Swaps in a minibinder against ribosomal silencing factor RsfS

The surface that the binder covered on RsfS, the ribosomal silencing factor from Desulfonatronospira, ran from an exposed loop across several strands to a helical stretch rich in aromatic side chains. The binder, a 63-residue miniprotein, laid two helices over it. All structures and effects on binding described here were computed, and none was tested by experiment.

Target sequence: MTQSRKKSPSPMEQKLHHLAGALHEKKATDLYALDVTVYCSAFEGLILATAQSERHARSLADHLLEVAHGQNWDYLGMEGYQQAGWILLDFNDILVHIFQEEHRSFYNLEGFWNRGLSIALDLPENDHA

Starting binder sequence: SEIELVKNFLEFLAALIGYLEGFAEMAREAGDEKDYENVSAKIGAYTRMYRREQEKLRRLEAQ

Co-folded model of the target and the binder:
């Protein structure tokens, strides 16, 4: 069995996995990690997560800040913490969005990112089996 | 090339910012100040990311 084609995850891929895992551990739902590696070798992505309440959204954000601090990752800012319908955390090369469900459906970032990626990169249509 | 990838990402970010600006405009027209401020803050975050990628492009092109 040849395993030479399987690469070790980059530091960015490990960071994405760690952030997504932290959200999952704290019961975020509908986790989505947009694969943007085709754009830039240094950019790992976008994470979307759904929180069940304002308190849950803030708790998720607090947890991610603790994880980032413990890992000594860059943290460049956070938006929307107090209102908590849509919290954005900027970890430099990864943006994490924590939505309450109604905000997630309304803004539909996942749908836009997928359409935008397809248009910008001339990607094949979504026909994966 | 890395330069091409960064240029493509800048185009994507600009399109995303424009998408969000549409929501900000809708909120402004509806008089929904809270939603307007909320969306504007996210536009700001993506604009800062856009600026970081522009700087990366300038460095790559100066090599």

Each mutant was made by swapping binder residues in the running best, which at first was the starting design.

The prediction for Asp35Ile/Arg48Tyr listed its effect on binding as strongly unfavorable. On the binder's second helix, Asp35 had hydrogen bonded to target Tyr107, and Arg48 had formed a salt bridge with target Glu79. The mutant could not be placed reliably on the target. Removing both polar links was a likely cause, though their shares could not be separated.

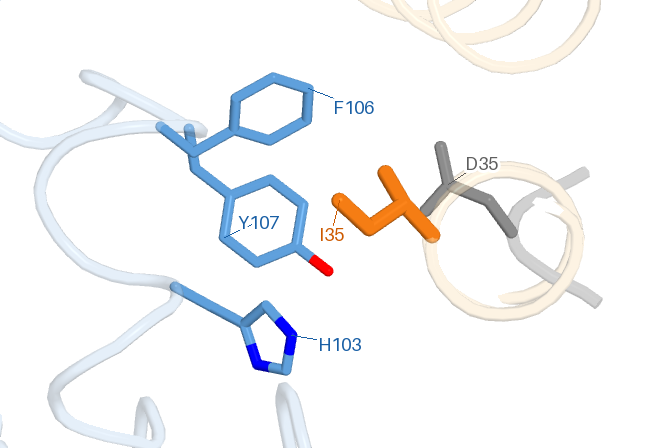
Asp35Ile, with the old side chain gray, the new one orange, and target His103, Phe106 and Tyr107 blue. In every panel, a dashed line is a polar contact in that particular model; a bond that most other predictions lack is treated as absent in the text.

Versus the running best, Glu2Gln/Phe23Tyr was predicted to bind about equally well, and it was not kept. On the binder's first helix, Tyr23 lay against target Phe106 and Tyr107 as the phenylalanine had, adding a hydrogen bond to the Phe106 backbone. Binder Gln2 reached target Ser41, whereas the glutamate had lacked a regular partner. The added contacts brought no evident benefit.

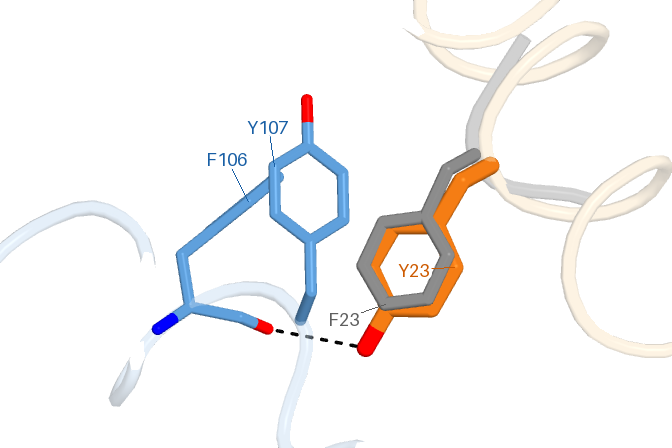
Phe23Tyr beside target Phe106 and Tyr107.

With Phe23Lys, the binder was expected to bind the target far less readily. The ring had rested on target Phe106 and Tyr107, and without it no dependable complex emerged. Since tyrosine had been tolerated here, this aromatic patch seemed to suit another ring much better than a flexible, charged chain.

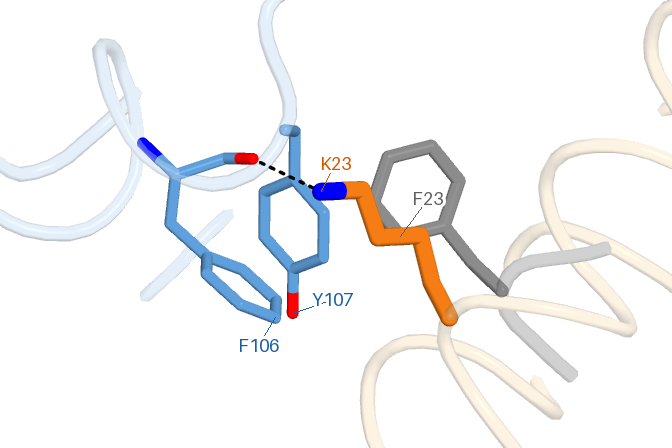
Phe23Lys beside target Phe106 and Tyr107.

With Leu5Phe/Tyr19Phe in place, the binder plausibly bound the target worse, as modeled. Binder Tyr19 had hydrogen bonded to the backbone of target Tyr107 and touched target Leu109 and Phe112. Lacking the hydroxyl, phenylalanine kept only Phe112. Binder Leu5 had sat against target Cys40, while its replacement merely grazed target Val36 and Ala42. Either change could have contributed.

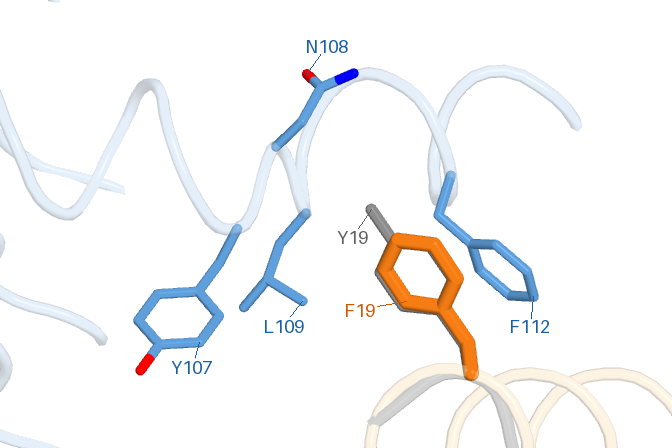
Tyr19Phe with target Tyr107, Asn108, Leu109 and Phe112.

The computed effect of Tyr46Arg on binding was strongly unfavorable. Binder Tyr46, on the second helix, had lain over Leu95 and His97 of the target's strands and hydrogen bonded to the histidine. The mutant had no trustworthy bound arrangement, probably because arginine put a charge where a ring had covered a largely nonpolar surface.

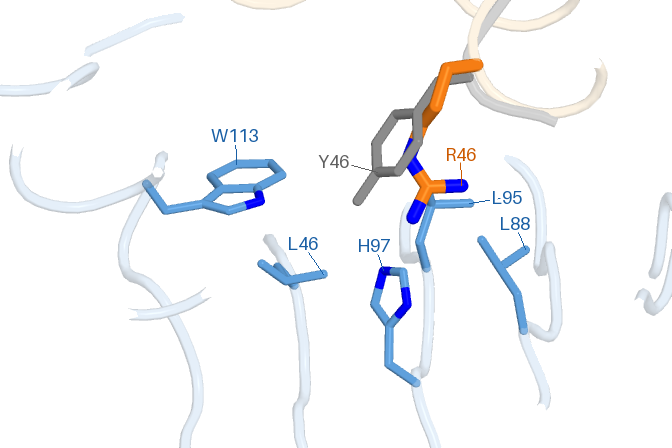
Tyr46Arg, overlaid on the earlier design's pose, with target Leu88, Leu95, His97 and Trp113.

Against the running best, Glu33Arg/Tyr46Phe was predicted to bind worse. Binder position 33 had no lasting contact with either side chain. Binder Phe46 touched target Trp86 in place of Leu95 and His97, and the hydrogen bond was gone. New polar contacts elsewhere, to target Glu54 and Ser41, did not compensate. The missing hydroxyl was the likelier cause, although the charge reversal could not be excluded.

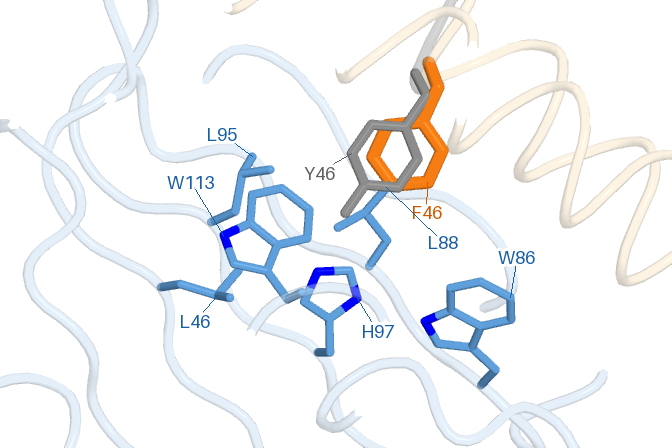
Tyr46Phe among target Trp86, Leu88, Leu95 and His97.

Carrying Val39Tyr/Arg52Gln, the binder was expected to bind far less readily. Binder Val39 had touched target Tyr107. Binder Arg52 had leaned on target Leu76, paired with Asp90 and hydrogen bonded to the Asn92 backbone. The mutant's placement was too uncertain to read, leaving crowding by the tyrosine and loss of the salt bridge as possible explanations.

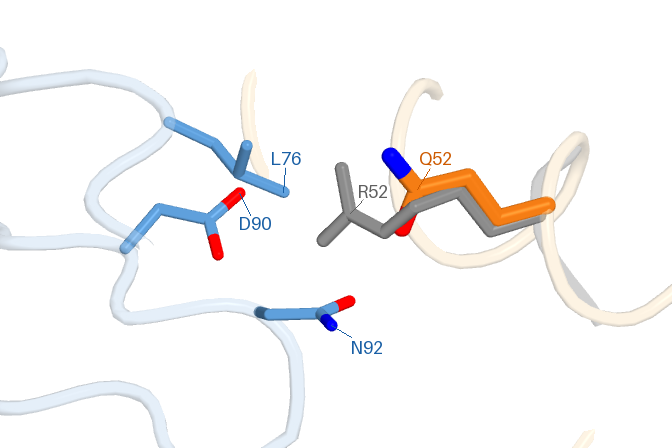
Arg52Gln, overlaid on the earlier design's pose, with target Leu76, Asp90 and Asn92.

With Leu16Arg/Val39Phe in place, modeled binding was far worse. Binder Leu16 had nestled against target Phe112 and Trp113, and binder Val39 against target Tyr107. No convincing complex formed. A charge in that hydrophobic patch could have been costly, as could a ring in the space of a small valine.

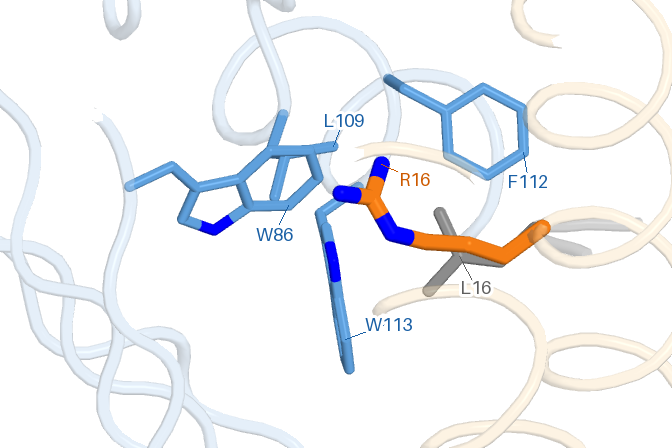
Leu16Arg, overlaid on the earlier design's pose, with target Trp86, Leu109, Phe112 and Trp113.

The prediction for Tyr46Leu/Arg52Leu gave its effect on binding as strongly unfavorable. Leucines could reproduce neither the hydrogen bond from binder Tyr46 to target His97 nor the salt bridge from binder Arg52 to target Asp90. The mutant found no clear seat on the target, suggesting that hydrophobicity alone was insufficient at one or both positions.

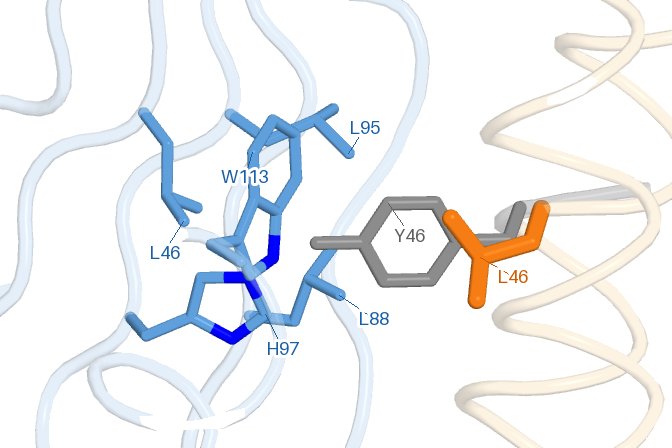
Tyr46Leu, overlaid on the earlier design's pose, with target Leu88, Leu95, His97 and Trp113.

Versus the running best, Asp35Glu/Ala45Tyr was predicted to bind far better, and it became the new running best. Binder Ala45 had reached only target Leu88. Tyrosine spread across target Glu79, Leu88, Asp90 and Leu95 and hydrogen bonded to Asp90. Binder Glu35, one carbon longer than aspartate, kept the hydrogen bond to target Tyr107, lay against that residue and gained a bond to target His103. Both swaps appeared to bridge gaps left by shorter side chains, so neither could take sole credit.

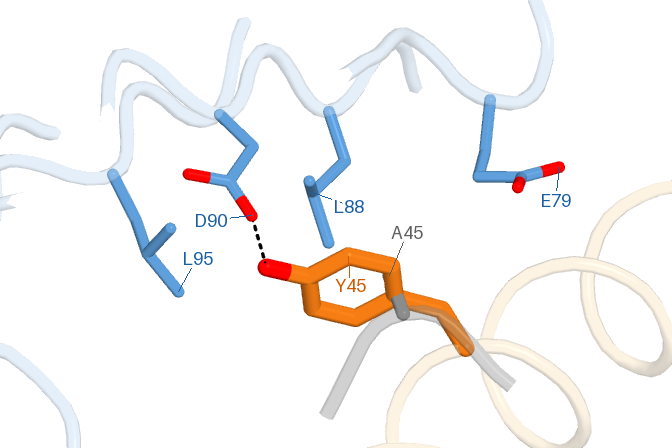
Ala45Tyr with target Glu79, Leu88, Asp90 and Leu95.

Given Val39Trp/Lys42Tyr, this new binder was expected to bind far less readily. Binder Trp39 added target Trp86 and Leu109 to the valine's contact with Tyr107. Binder Lys42 had touched target Glu79, Trp86 and Leu88. Tyrosine kept only Trp86 among these, and the backbone hydrogen bond moved from target Trp86 to Ile87. Binder Phe23 also lost target Phe106, and binder Tyr46 lost target Leu95, as though the added bulk had pried neighboring contacts apart.

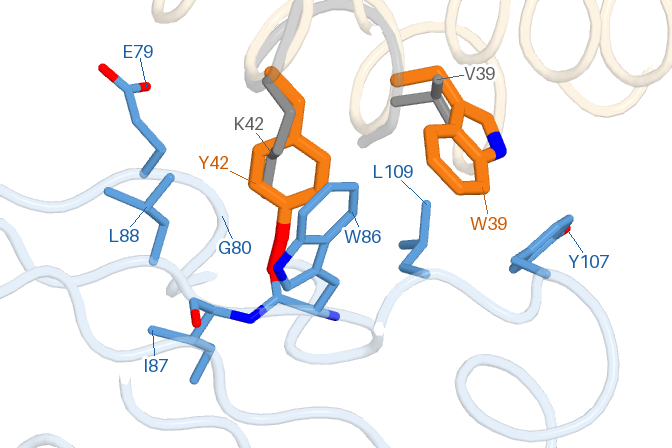
Lys42Tyr and Val39Trp with target Trp86, Ile87, Leu88, Tyr107 and Leu109.

With Met26Val/Lys42Trp in place, the binder bound far worse in the model. Binder Met26 had reached target Phe106, which the shorter valine did not. Binder Trp42 met target Trp86 and Tyr107, giving up Glu79, Leu88 and the backbone hydrogen bond. Binder Tyr46 again came away from target Leu95, hinting that large rings fitted poorly at position 42, though neither ring was tried alone.

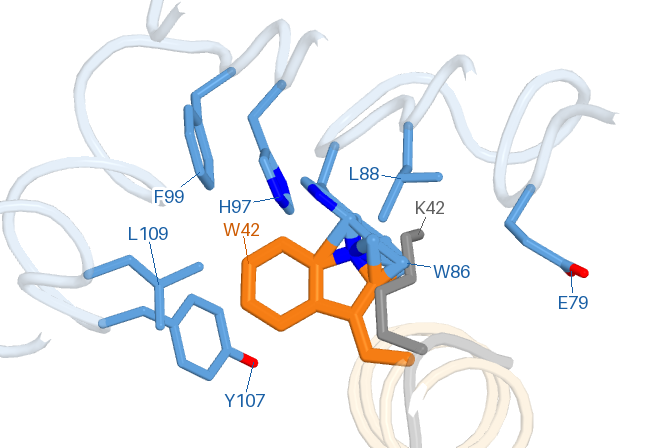
Lys42Trp with target Glu79, Trp86, Leu88 and Tyr107.

The computed effect of Leu5Arg/Asn38Phe on binding was strongly unfavorable. Binder Leu5 had rested on the target loop at Tyr39, Cys40 and Ser41, and arginine traded that packing for backbone hydrogen bonds to target Thr37 and Cys40. Binder Phe38 kept the asparagine's contact with target Gln83 and spread onto Gly85, Trp86, His103 and Tyr107. It may have displaced binder Glu35, which lost its bond to target His103 and its packing against Tyr107.

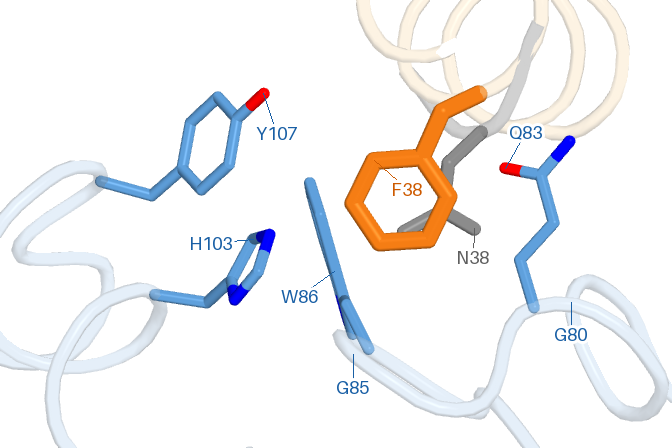
Asn38Phe with target Gln83, Gly85, Trp86, His103 and Tyr107.

Compared with the running best, Phe9His/Phe12Leu was predicted to bind far worse. Binder His9 retained target Cys40 and Ala42 but not Ser41. Binder Leu12 kept target Tyr39 and exchanged Phe112 and Trp113 for Gly116. Binder Leu5 and Glu53 also lost contact with target Ser41, which suggested a looser hold on the whole loop.

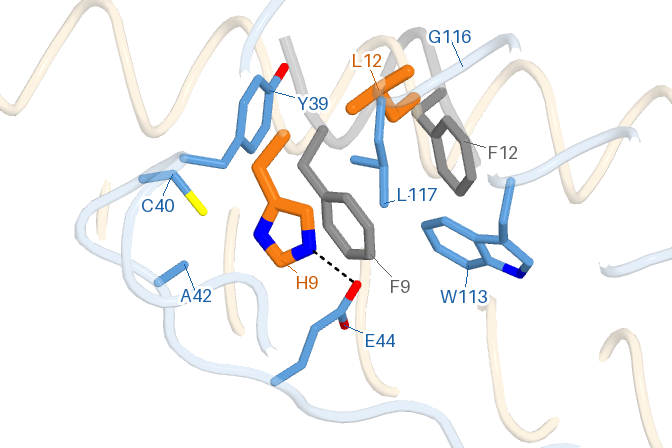
Phe9His and Phe12Leu with target Tyr39, Cys40, Ala42, Trp113 and Gly116.

With Phe12Leu alone, the binder was expected to bind about as before, and the swap was not kept. Leucine stayed against target Tyr39 and Phe112. It lost target Trp113, but binder Phe9 and Tyr46 picked up that residue. The preceding drop therefore seemed to come from the more polar histidine at binder position 9, by itself or combined with the leucine.

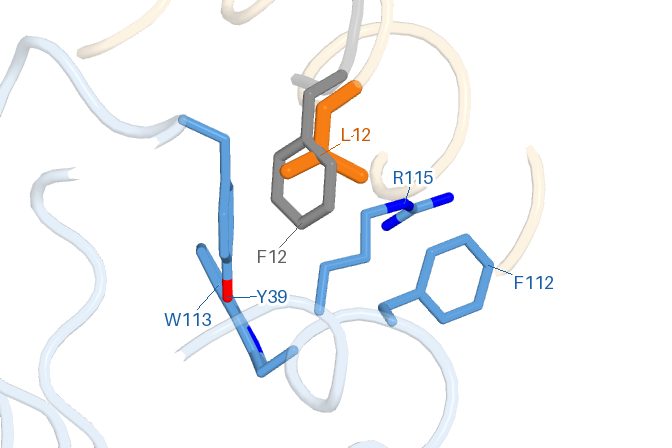
Phe12Leu with target Tyr39, Phe112, Trp113 and Arg115.

With Leu16Met/Tyr45Leu in place, modeled binding was worse. Binder Met16 extended the leucine's contact with target Phe112 to Leu109 and Trp113. Binder Leu45 still touched target Glu79, Leu88 and Asp90, but lost Leu95 and the hydrogen bond to Asp90. Thinner coverage of the strands was one plausible cause, although binder Leu5 and Phe9 also shed contacts with the target loop.

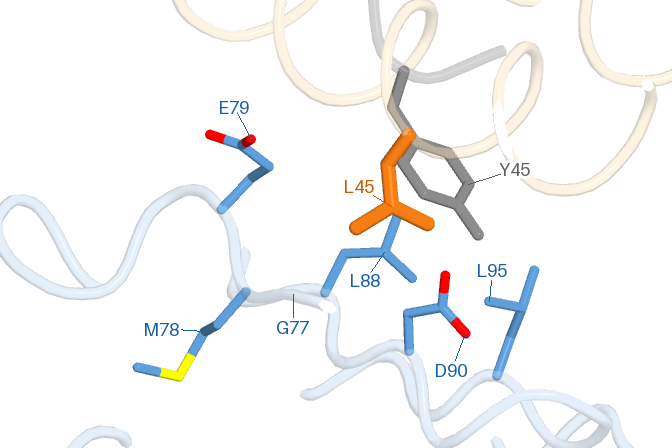
Tyr45Leu with target Glu79, Leu88, Asp90 and Leu95.

The prediction for Ala41Ser/Tyr45Leu listed its effect on binding as strongly unfavorable. Binder Ser41 sat against target Glu79, which alanine had only brushed. Binder Leu45 kept target Glu79 and Leu88 but reached neither Asp90 nor Leu95. Both mutants with this leucine fell behind, consistent with a preference for a ring, but the contacts did not clearly explain why this one fell further.

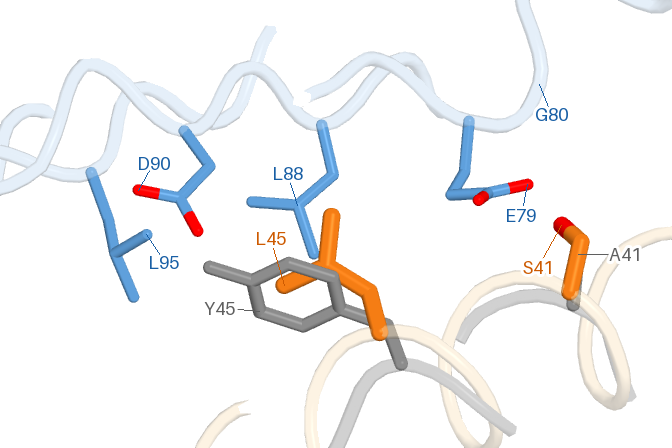
Tyr45Leu and Ala41Ser with target Glu79, Gly80, Leu88, Asp90 and Leu95.

Versus the running best, Lys42Ile was predicted to bind better, and it was carried forward. Isoleucine kept target Trp86 and Leu88 while giving up Glu79 and the lysine's hydrogen bond to the Trp86 backbone. Binder Asn38 now lay against target Trp86 and bonded to the backbones of Gly85 and Trp86. A compact nonpolar side chain apparently suited this hydrophobic spot, with the asparagine one turn away taking over the polar role.

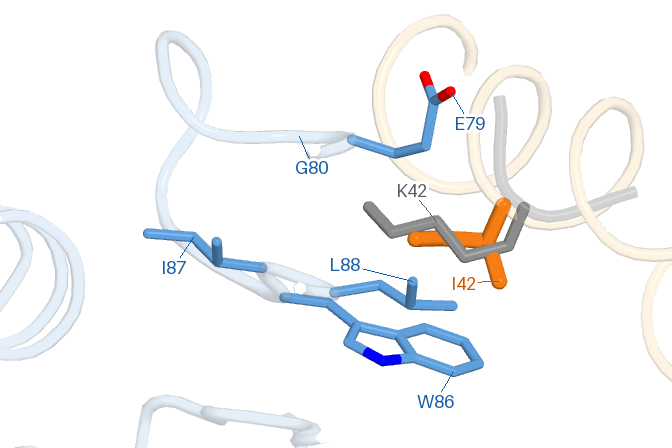
Lys42Ile with target Glu79, Trp86, Ile87 and Leu88.

Carrying Tyr45Phe/Lys56Arg, the binder was expected to bind much as before, and the running best stayed unchanged. Binder Phe45 covered target Glu79, Leu88, Asp90 and Leu95 as tyrosine had, without the hydrogen bond to Asp90. Binder Arg56 preserved the lysine's bond to the backbone of target Ser41. Unless the arginine masked a loss, the ring at position 45 seemed to matter more than its hydroxyl.

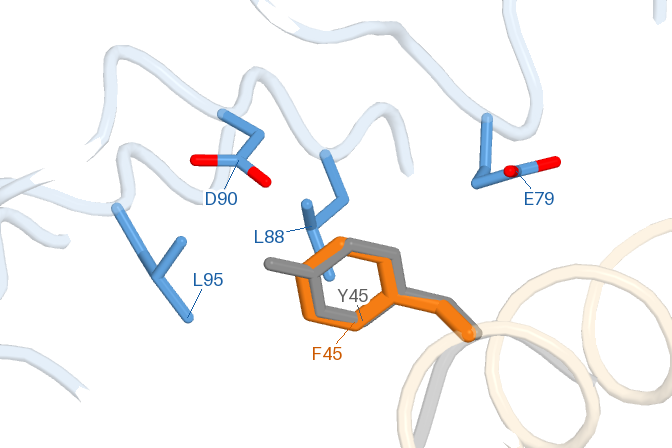
Tyr45Phe with target Glu79, Leu88, Asp90 and Leu95.

The best design overall was Asp35Glu/Lys42Ile/Ala45Tyr. It was predicted to bind far better than the start, and its interface was modeled with confidence.

Final binder sequence: SEIELVKNFLEFLAALIGYLEGFAEMAREAGDEKEYENVSAIIGYYTRMYRREQEKLRRLEAQ

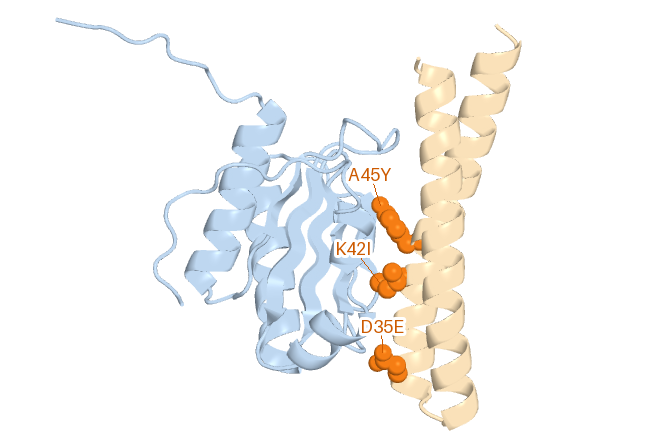
The final complex, with the target pale blue, the binder pale orange, and the side chains of Asp35Glu/Lys42Ile/Ala45Tyr as orange spheres.

Over the target's strands, the predictions favored a second helix with closely fitted side chains. That meant an aromatic ring at binder position 45 across target Leu88 and Leu95, a tyrosine at 46 able to hydrogen bond to target His97, and a compact hydrophobe at 42 against target Trp86 and Leu88. Polar links surrounded these in the best design. Binder Glu35 reached target His103 and Tyr107, binder Asn38 bonded to the target backbone at Gly85 and Trp86, and binder Arg48 paired with target Glu79.

On the first helix, the predictions favored a largely nonpolar face. Binder Leu5 and Phe9 lay along the target loop, phenylalanine or leucine served at position 12, and binder Leu16 and Tyr19 met target Phe112, with the tyrosine also bonding to the target backbone. Either phenylalanine or tyrosine suited binder position 23, against target Phe106 and Tyr107.

The predictions disfavored a positive charge in place of the rings at binder positions 23 and 46. On the less certain evidence of paired swaps, they also argued against large rings at 38, 39 and 42, arginine at 5 and 16, histidine at 9 and leucine at 45. Added bulk was favored where it appeared to fill open space, and disfavored where it appeared to crowd contacts that the binder already made.